The target is a B12-binding domain-containing protein from Betaproteobacteria, or possibly one domain of it.

Target sequence: MSSTLNESTYQQYLSALLAGERAQCASIVQSLVAAGTDLKTLYIMLFQRAMYQVGDLWENQRISVATEHLATAITERMLSLVQPHAFAGQQRERSIVVACVADEYHQLGGRMIADFCELHGWRGYFLGVDTPLPKLLLTIEERRPTLVGLSLSLSINLPQLIKALDAITDKFPAQPILVGGQALRWGGMEAVQAYPNATCISSLDELELQLATYAQ

The site is a patch of helices, loops and a short stretch of strand, approached by a 69-residue minibinder with three helices.

Starting binder: NKKKKKIKKELIKKKKELKKLTFDPTHKVLKKQALQKIDFILENDFSIKTLKKFLKGLEKFIKVIKENR

Computed backbone of the complex, before any changes:
């Protein structure tokens, strides 16, 4: 069993994930962590890559909705498995508040954004799925975060994203907002461009670049 | 399109105004991002609806920065 993240190990992980083999996924992840694999690399090259492929397989009708849901649940457990290794000794001057605008199972994307920011020394506040707009606005006012993250995975929920962008911009015109999620590739990006304080991201790599702008 | 040209001229005026504003260190990133986004908007063909909304948001942003001085 390889302890390095290479193509063979990735394919073993993906196969176990699609088969619903939770213990094998955990064994692979634990071996990679024990071998010193960087957690940012795990998030980008293992977790996000695998879930993008699961999404593609589901969209192309190669797997059932049930298989996709189980893969999502397993991945959430893998994130919890690695989290104790992430945050020793860091000074946390910057924060992000992340919310999902949709009422579906896209909590994983928002969770991963918050976790990835914490890997970079930020305080991450993930509000969960289906966050009511008044709760989001109150949290922004109380926490005064450096960034607000909004997750959109389905095009049908674009109106809820627009409502959130309008409300945040109206009440907090100088609040930076990051908008992420698969649905933005299908028409939502132009809508986000109407907000001077909002920026689209399509990957954790792009998130890393955005976080780097705050290092100065 | 005459309507788009008018809005783009106003965006250019707001870009100049934004450049002259002094930002405290906590808003430094916002100034840079807003200037870059204005350039992106001006360099691409966006709808009148998008341009009008962006201009309104930019006006609100500038107003808040001036009031926090």
């Amino acid at each position: 069993m390889s302890s390095t993240l290479n193509e063979s190990t990735y394919q073993q992980y993906l196969s176990a994930l699609l088969a619903g083999e939770r213990a094998q996924c955990a064994s692979i992840v634990q071996s990679l962590v024990a071998a010193g694999t960087d957690l940012k690399t795990l998030y980008i090259m293992l977790f996000q890559r695998a879930m993008y492929q699961v999404g593609d397989l589901w969209e192309n009708q190669r797997i059932s909705v049930a298989t996709e849901h189980l893969a999502t649940a397993i991945t959430e457990r893998m994130l919890s498995l690695v989290q104790p290794h992430a945050f020793a000794g860091q000074q946390r001057e910057r924060s992000i508040v992340v919310a999902c605008v949709a009422d579906e199972y896209h909590q994983l994307g928002g969770r991963m954004i918050a976790d990835f920011c914490e890997l970079h020394g930020w305080r991450g506040y993930f509000l969960g799925v289906d966050t009511p707009l008044p709760k989001l606005l109150l949290t922004i006012e109380e926490r005064r975060p450096t960034l607000v993250g909004l997750s959109l995975s389905l095009s049908i929920n674009l109106p809820q994203l627009i409502k959130a962008l309008d409300a945040i911009t109206d009440k907090f015109p100088a609040q930076p907002i990051l908008v992420g999620g698969q649905a933005l590739r299908w028409g939502g990006m132009e809508a986000v461009q109407a907000y001077p304080n909002a920026t689209c991201i399509s990957s954790l790599d792009e998130l890393e670049l955005q976080l780097a702008t705050y290092a100065q | 399109n005459k309507k788009k040209k008018k809005i783009k001229k106003e965006l250019i005026k707001k870009k100049k105004e934004l450049k002259k504003l002094t930002f405290d260190p906590t808003h430094k990133v916002l100034k840079k991002q807003a200037l870059q986004k204005i350039d992106f908007i001006l360099e691409n063909d966006f709808s009148i609806k998008t341009l009008k909304k962006f201009l309104k948001g930019l006006e609100k942003f500038i107003k808040v920065i001036k009031e926090n001085r």

The binder's second and third helices face the target's Glu190 to Thr199 segment and its Pro173 and Ala174 loop, along with Asp166, Asp170, Thr213 and Tyr214. All structures and binding outcomes here are computed predictions, and none comes from an experiment. Each mutant is made from, and compared with, the best design so far, called the template.

What is the call on Lys15Val: keep, cut or indifferent?

Result: Keep; predicted binding improves, and this mutant becomes the template. Position 15 lies in the binder's first helix, where neither lysine nor valine makes a lasting contact with the target, so the interface does not explain the gain.

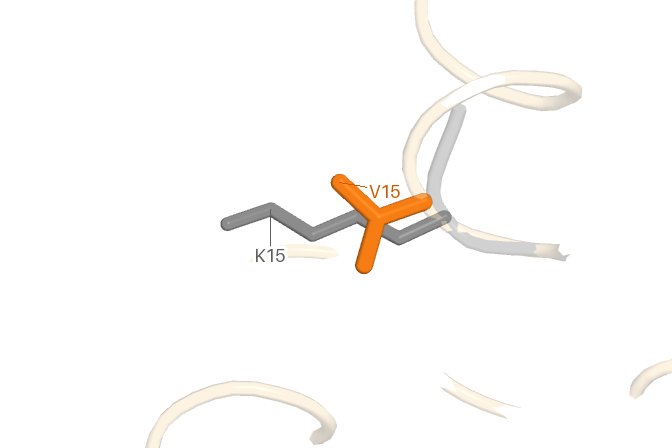
Lys15Val, with the old side chain gray and the new one orange; target residues, blue in the close-ups, are too distant to appear here. Only one of the repeated predictions is pictured each time, with dashes for its possible hydrogen bonds; some don't hold up in repeat predictions, and the text doesn't count them.

Does Gln33Asn/Lys60Gln weaken binding?

Result: Yes, predicted binding is weaker, and the template stays. In the binder's third helix, Gln60 still rests against target Pro173 but loses lysine's salt bridge to Asp170. In the second helix, the shorter Asn33 grazes only target Thr199, where glutamine also brushes Gln210 and Tyr214. The lost charge pair is a plausible cause, though neither substitution is tested alone.

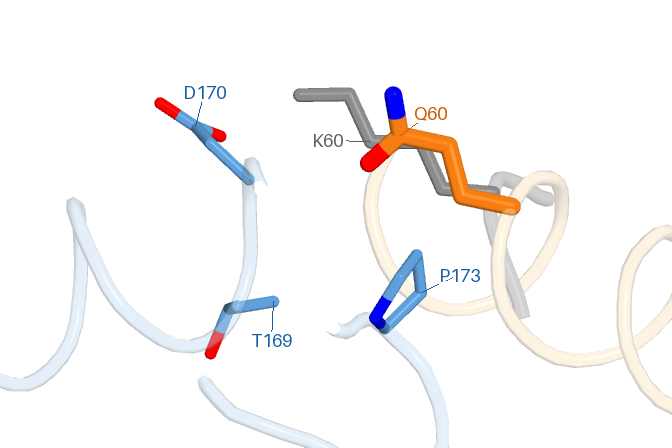
Lys60Gln beside target Thr169, Asp170 and Pro173.

If Leu30Phe is the only difference from the template, does binding remain the same?

Result: No, it is predicted to decrease. This second-helix side chain keeps target Ala174 but trades Pro176 for Pro196 and Asn197, while binder Leu58 loses its own contact with Pro196. The larger ring may disturb the neighbouring packing.

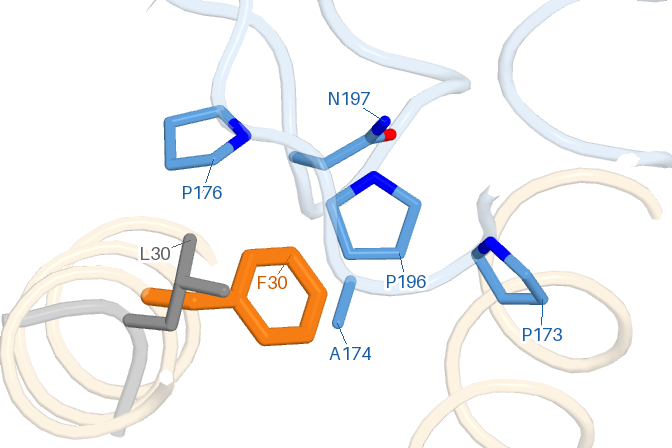
Leu30Phe among target Ala174, Pro176, Pro196 and Asn197.

In short, what is the expected effect of Phe61Trp?

Result: It is expected to diminish binding. Either ring reaches from the third helix to target Ala174, so tryptophan's bulk gains no new partner, and binder Lys37 stops packing against target Pro196. The larger ring may shift how the helices sit.

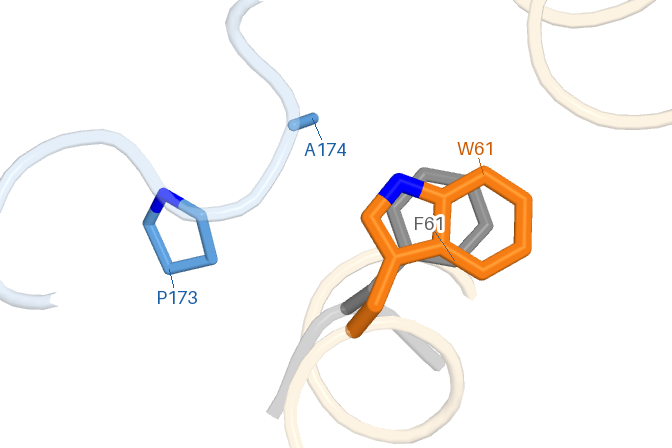
Phe61Trp near target Pro173 and Ala174.

Could Gln33Tyr/Ser47Asn boost affinity?

Result: No, modelled binding falls. Tyr33 turns a glancing contact with target Gln210 into packing and a hydrogen bond. Meanwhile Asn47, in a binder loop, gives up serine's faint contact with target Glu190, and binder Phe54 loses its backbone hydrogen bond to target Ala194. These mixed changes offer no clear cause.

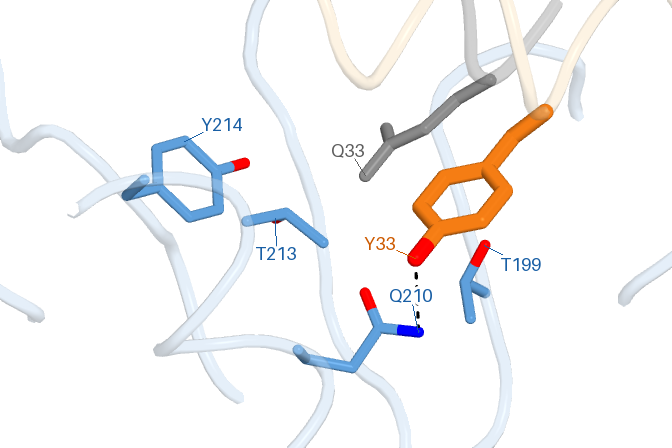
Gln33Tyr with target Thr199, Gln210, Thr213 and Tyr214.

Keep, cut or indifferent: where does Ile41Val fall?

Result: Cut; predicted binding worsens. Both second-helix side chains only skim target Gln193, so the contacts leave the loss unexplained. Valine's lower preference for helices is one possibility.

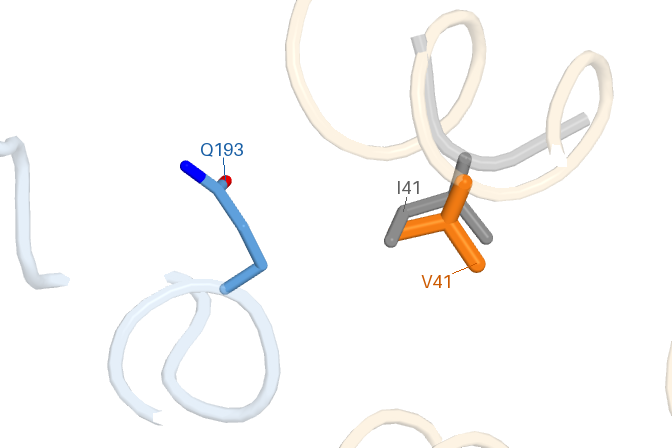
Ile41Val near target Gln193.

Does Gln33Phe/Phe54Leu make for a weaker binder?

Result: Yes, computed binding is weaker. Phe33 replaces glutamine's light contacts with packing across target Pro176, Leu178, Asn197, Ala198, Thr199 and Gln210, and binder Lys37 gains a hydrogen bond to target Gln193. On the third helix, however, Leu54 loses phenylalanine's packing against target Tyr195 and its backbone hydrogen bond to Ala194. Losing the aromatic contact may outweigh the gains, but either substitution could be responsible.

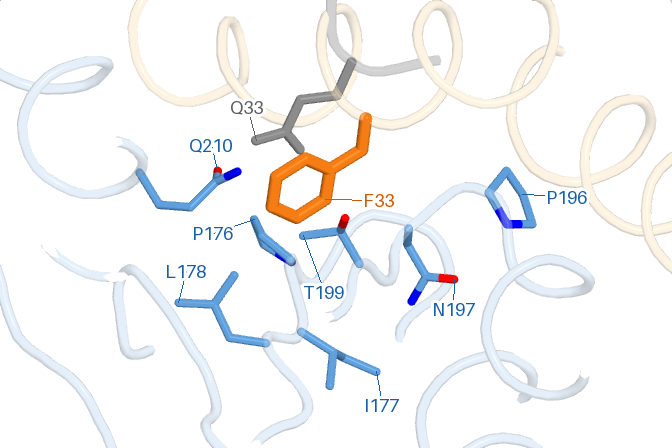
Gln33Phe among target Pro176, Leu178, Asn197, Thr199 and Gln210.

If the template changes only by Leu30Met/Lys37Asp, does binding remain the same?

Result: No, it is predicted to drop sharply, and the mutant cannot be placed reliably on the target. In the template's second helix, Leu30 lies against target Ala174 and Pro176, and Lys37 donates hydrogen bonds to the backbone of target Tyr195 and Ala198. A short, negative aspartate cannot supply those bonds, a likely cause, though methionine may contribute.

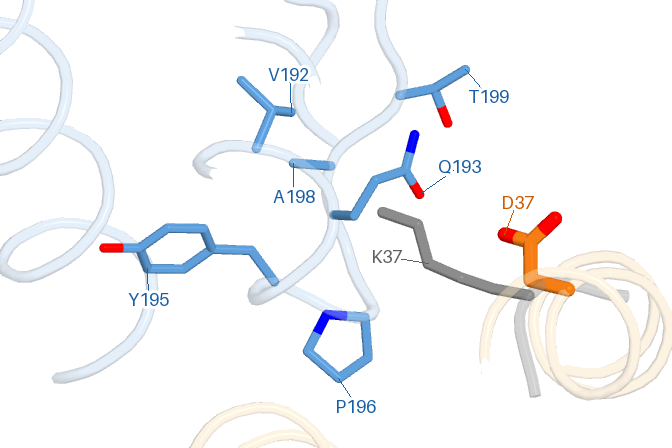
Lys37Asp laid onto the template's pose, beside target Gln193, Tyr195, Pro196 and Ala198.

What effect is expected from His27Phe/Phe40Met?

Result: Binding is expected to stay about level, and the pair is not carried forward. In the second helix, Phe27 firms up histidine's marginal contact with target Ala174, while Met40 lies against target Gln193 as phenylalanine does. Binder Val64 gains target Ala174 and binder Leu58 loses target Pro196, so the changes may cancel.

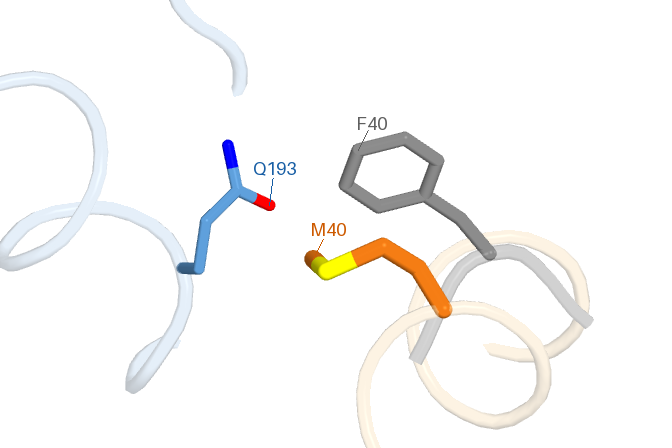
Phe40Met beside target Gln193.

Could Phe61His/Ile65Val boost binding?

Result: No, predicted binding is far weaker, with no dependable bound arrangement. In the template's third helix, Phe61 rests on target Ala174 and Ile65 grazes it. A more polar ring and a smaller neighbour may together leave too little nonpolar surface there.

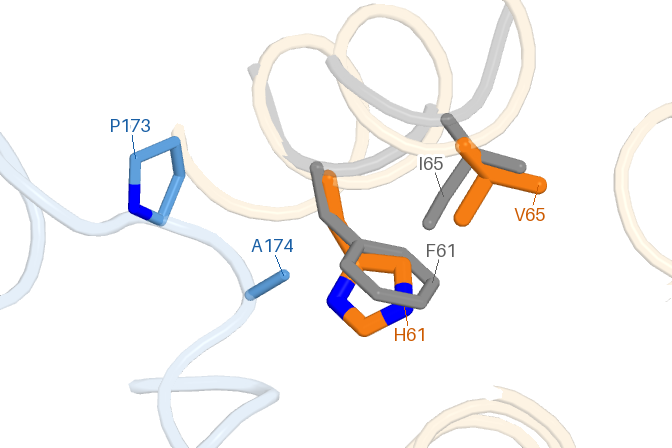
Phe61His/Ile65Val near target Pro173 and Ala174.

What is the verdict on Phe40His/Leu58Ile: keep, cut or indifferent?

Result: Indifferent; modelled binding is about flat, and the template stays. His40 only brushes target Gln193, where phenylalanine sits firmly, and Ile58 on the third helix preserves leucine's contact with target Pro196. Both positions appear to allow some variation.

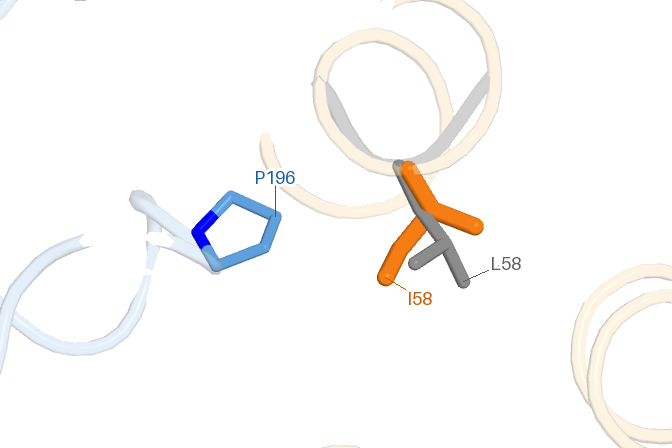
Leu58Ile beside target Pro196.

Does Lys53Val/Gly57Ile weaken binding?

Result: Yes, predicted binding is much weaker, and the mutant's placement is uncertain. On the third helix, valine cannot reproduce Lys53's salt bridge to target Asp166 or its hydrogen bond to Tyr195. Isoleucine adds branched bulk where glycine just reaches target Pro196. Lost polar bonds, crowding or both may be responsible.

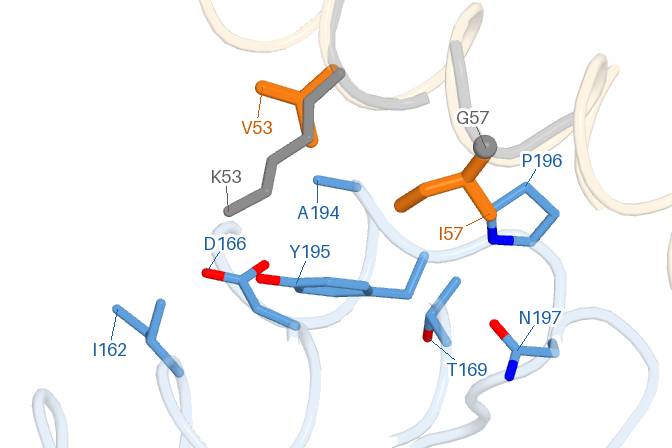
Lys53Val/Gly57Ile laid onto the template's pose, with target Asp166, Thr169, Ala194, Tyr195 and Pro196.

With Gly57Asn/Val64Ala as the only difference, does binding stay the same?

Result: No, it is predicted to increase, and this mutant becomes the template. Where glycine hardly meets the target, Asn57 fits against target Thr169, Tyr195 and Pro196 and hydrogen bonds to the backbone of Ala194, although binder Phe54 loses its own bond there. Farther along the helix, Ala64 retains valine's contact with target Pro173. Asparagine's new contacts could explain the gain, but it is not tested alone.

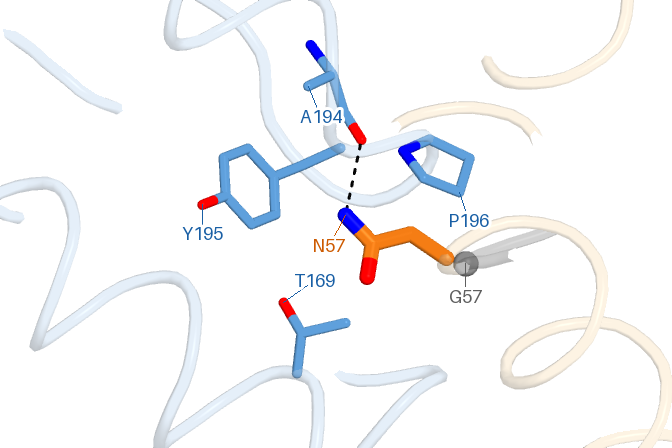
Gly57Asn among target Thr169, Ala194, Tyr195 and Pro196.

Briefly, what should Thr50His/Asn57Gly do to binding?

Result: It is expected to diminish binding greatly. On the third helix, His50 loses threonine's hydrogen bond to target Glu190 while adding packing with Gln193 and Ala194, and binder Gln33 gains a hydrogen bond to target Gln210. Gly57 gives up asparagine's contacts, leaving a faint touch on target Pro196. This fits an important role for Asn57, though histidine may also cost something.

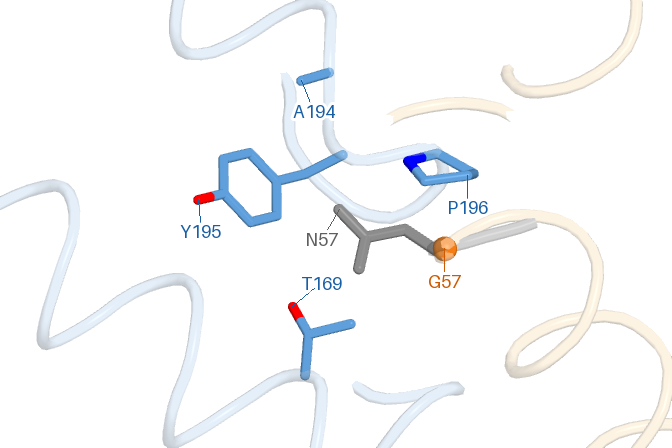
Asn57Gly with target Thr169, Ala194, Tyr195 and Pro196.

Could Lys37Val raise affinity?

Result: No, computed binding falls steeply, and no reliable complex emerges. Lys37 lies along target Pro196 and hydrogen bonds to the backbone of Tyr195 and Ala198. Valine has neither the reach nor the amino group, and this lone substitution suggests that the lysine anchors the interface.

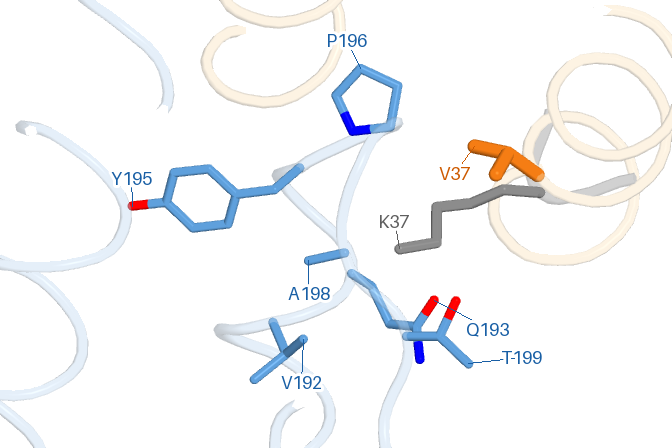
Lys37Val laid onto the template's pose, near target Val192, Tyr195, Pro196 and Ala198.

Is Lys53Trp/Arg69Val a keep, a cut or indifferent?

Result: Cut; predicted binding is far worse. Trp53 keeps lysine's contacts with target Ala194 and Tyr195, but offers Asp166 a hydrogen bond in place of a salt bridge. At the binder's tail, Val69 loses arginine's fleeting contacts with target Lys171, Pro173 and Ala174. Each substitution removes a positive charge, which may matter beside the target's aspartates.

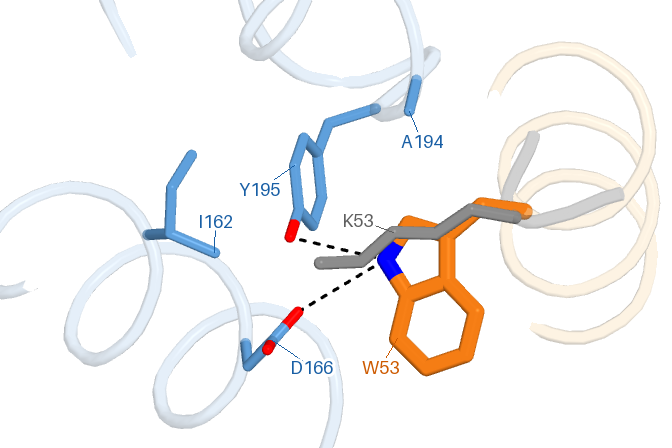
Lys53Trp beside target Ile162, Asp166, Ala194 and Tyr195.

Does Gln33Glu/Lys60Arg make the binder weaker?

Result: Yes, modelled binding is much weaker. Arg60 preserves both the salt bridge to target Asp170 and the contact with Pro173. Glu33 loses the hydrogen bond that glutamine makes to target Thr199 in this template and only skims Thr199, Gln210 and Thr213. An unpaired negative charge may be costly there, though arginine cannot be cleared.

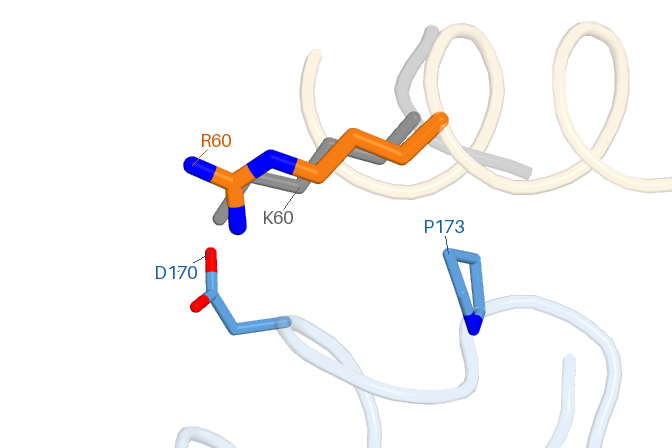
Lys60Arg beside target Asp170 and Pro173.

If only Thr50Ile/Phe61Leu is introduced, does binding remain the same?

Result: No, it is predicted to increase, and the pair is kept. Ile50 loses threonine's hydrogen bond to target Glu190 but packs against both Glu190 and Ala194. Leu61 meets target Pro196, whereas phenylalanine meets Ala174. Binder Gln33 gains a hydrogen bond to target Gln210, and binder Leu30 loses target Pro176. Better nonpolar fit around Ala194 and Pro196 may explain the gain, which belongs to the pair.

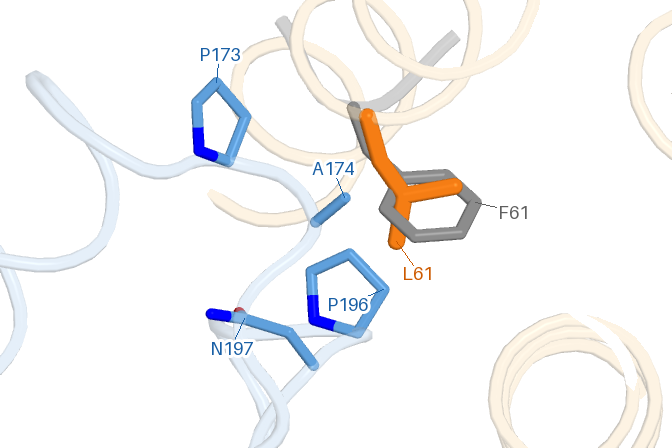
Phe61Leu among target Pro173, Ala174, Pro196 and Asn197.

Which design is best overall?

It is Lys15Val/Thr50Ile/Gly57Asn/Phe61Leu/Val64Ala, predicted to bind far better than the starting binder, with a confidently modelled interface.

Final binder: NKKKKKIKKELIKKVKELKKLTFDPTHKVLKKQALQKIDFILENDFSIKILKKFLKNLEKLIKAIKENR

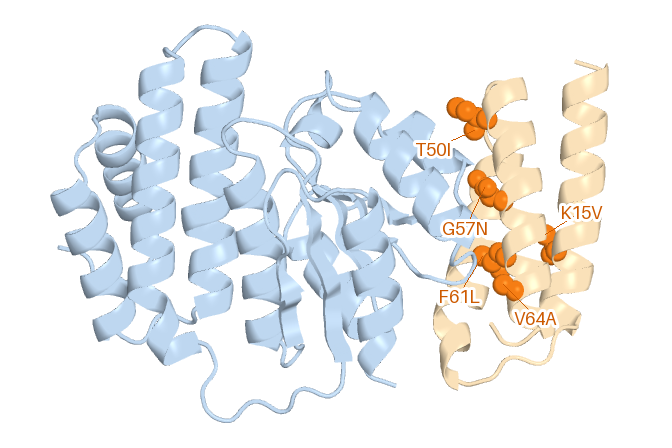
The final complex, with the target pale blue, the binder pale orange and the side chains that differ from the start as orange spheres.

What does this target want from a binder?

The predictions favor a close fit around target Gln193 to Ala198, secured by polar side chains. Binder Lys37 reaches the backbone of target Val192, Tyr195 and Ala198, and Asn57 bonds to that of Ala194. Binder Lys53 and Lys60 pair with target Asp166 and Asp170, while neutral Gln33 bonds to target Gln210. For nonpolar packing, they favor aromatic Phe54 against target Tyr195 and aliphatic side chains at binder positions 30, 50, 58 and 61. Position 40 appears more tolerant.

The predictions argue against replacing binder Lys37, putting larger rings at 30 or 61, or shortening Ile41. Mutants that remove the charge at 53 or 60, or replace Gln33 or Phe54, also fare worse, although that evidence comes only from paired substitutions.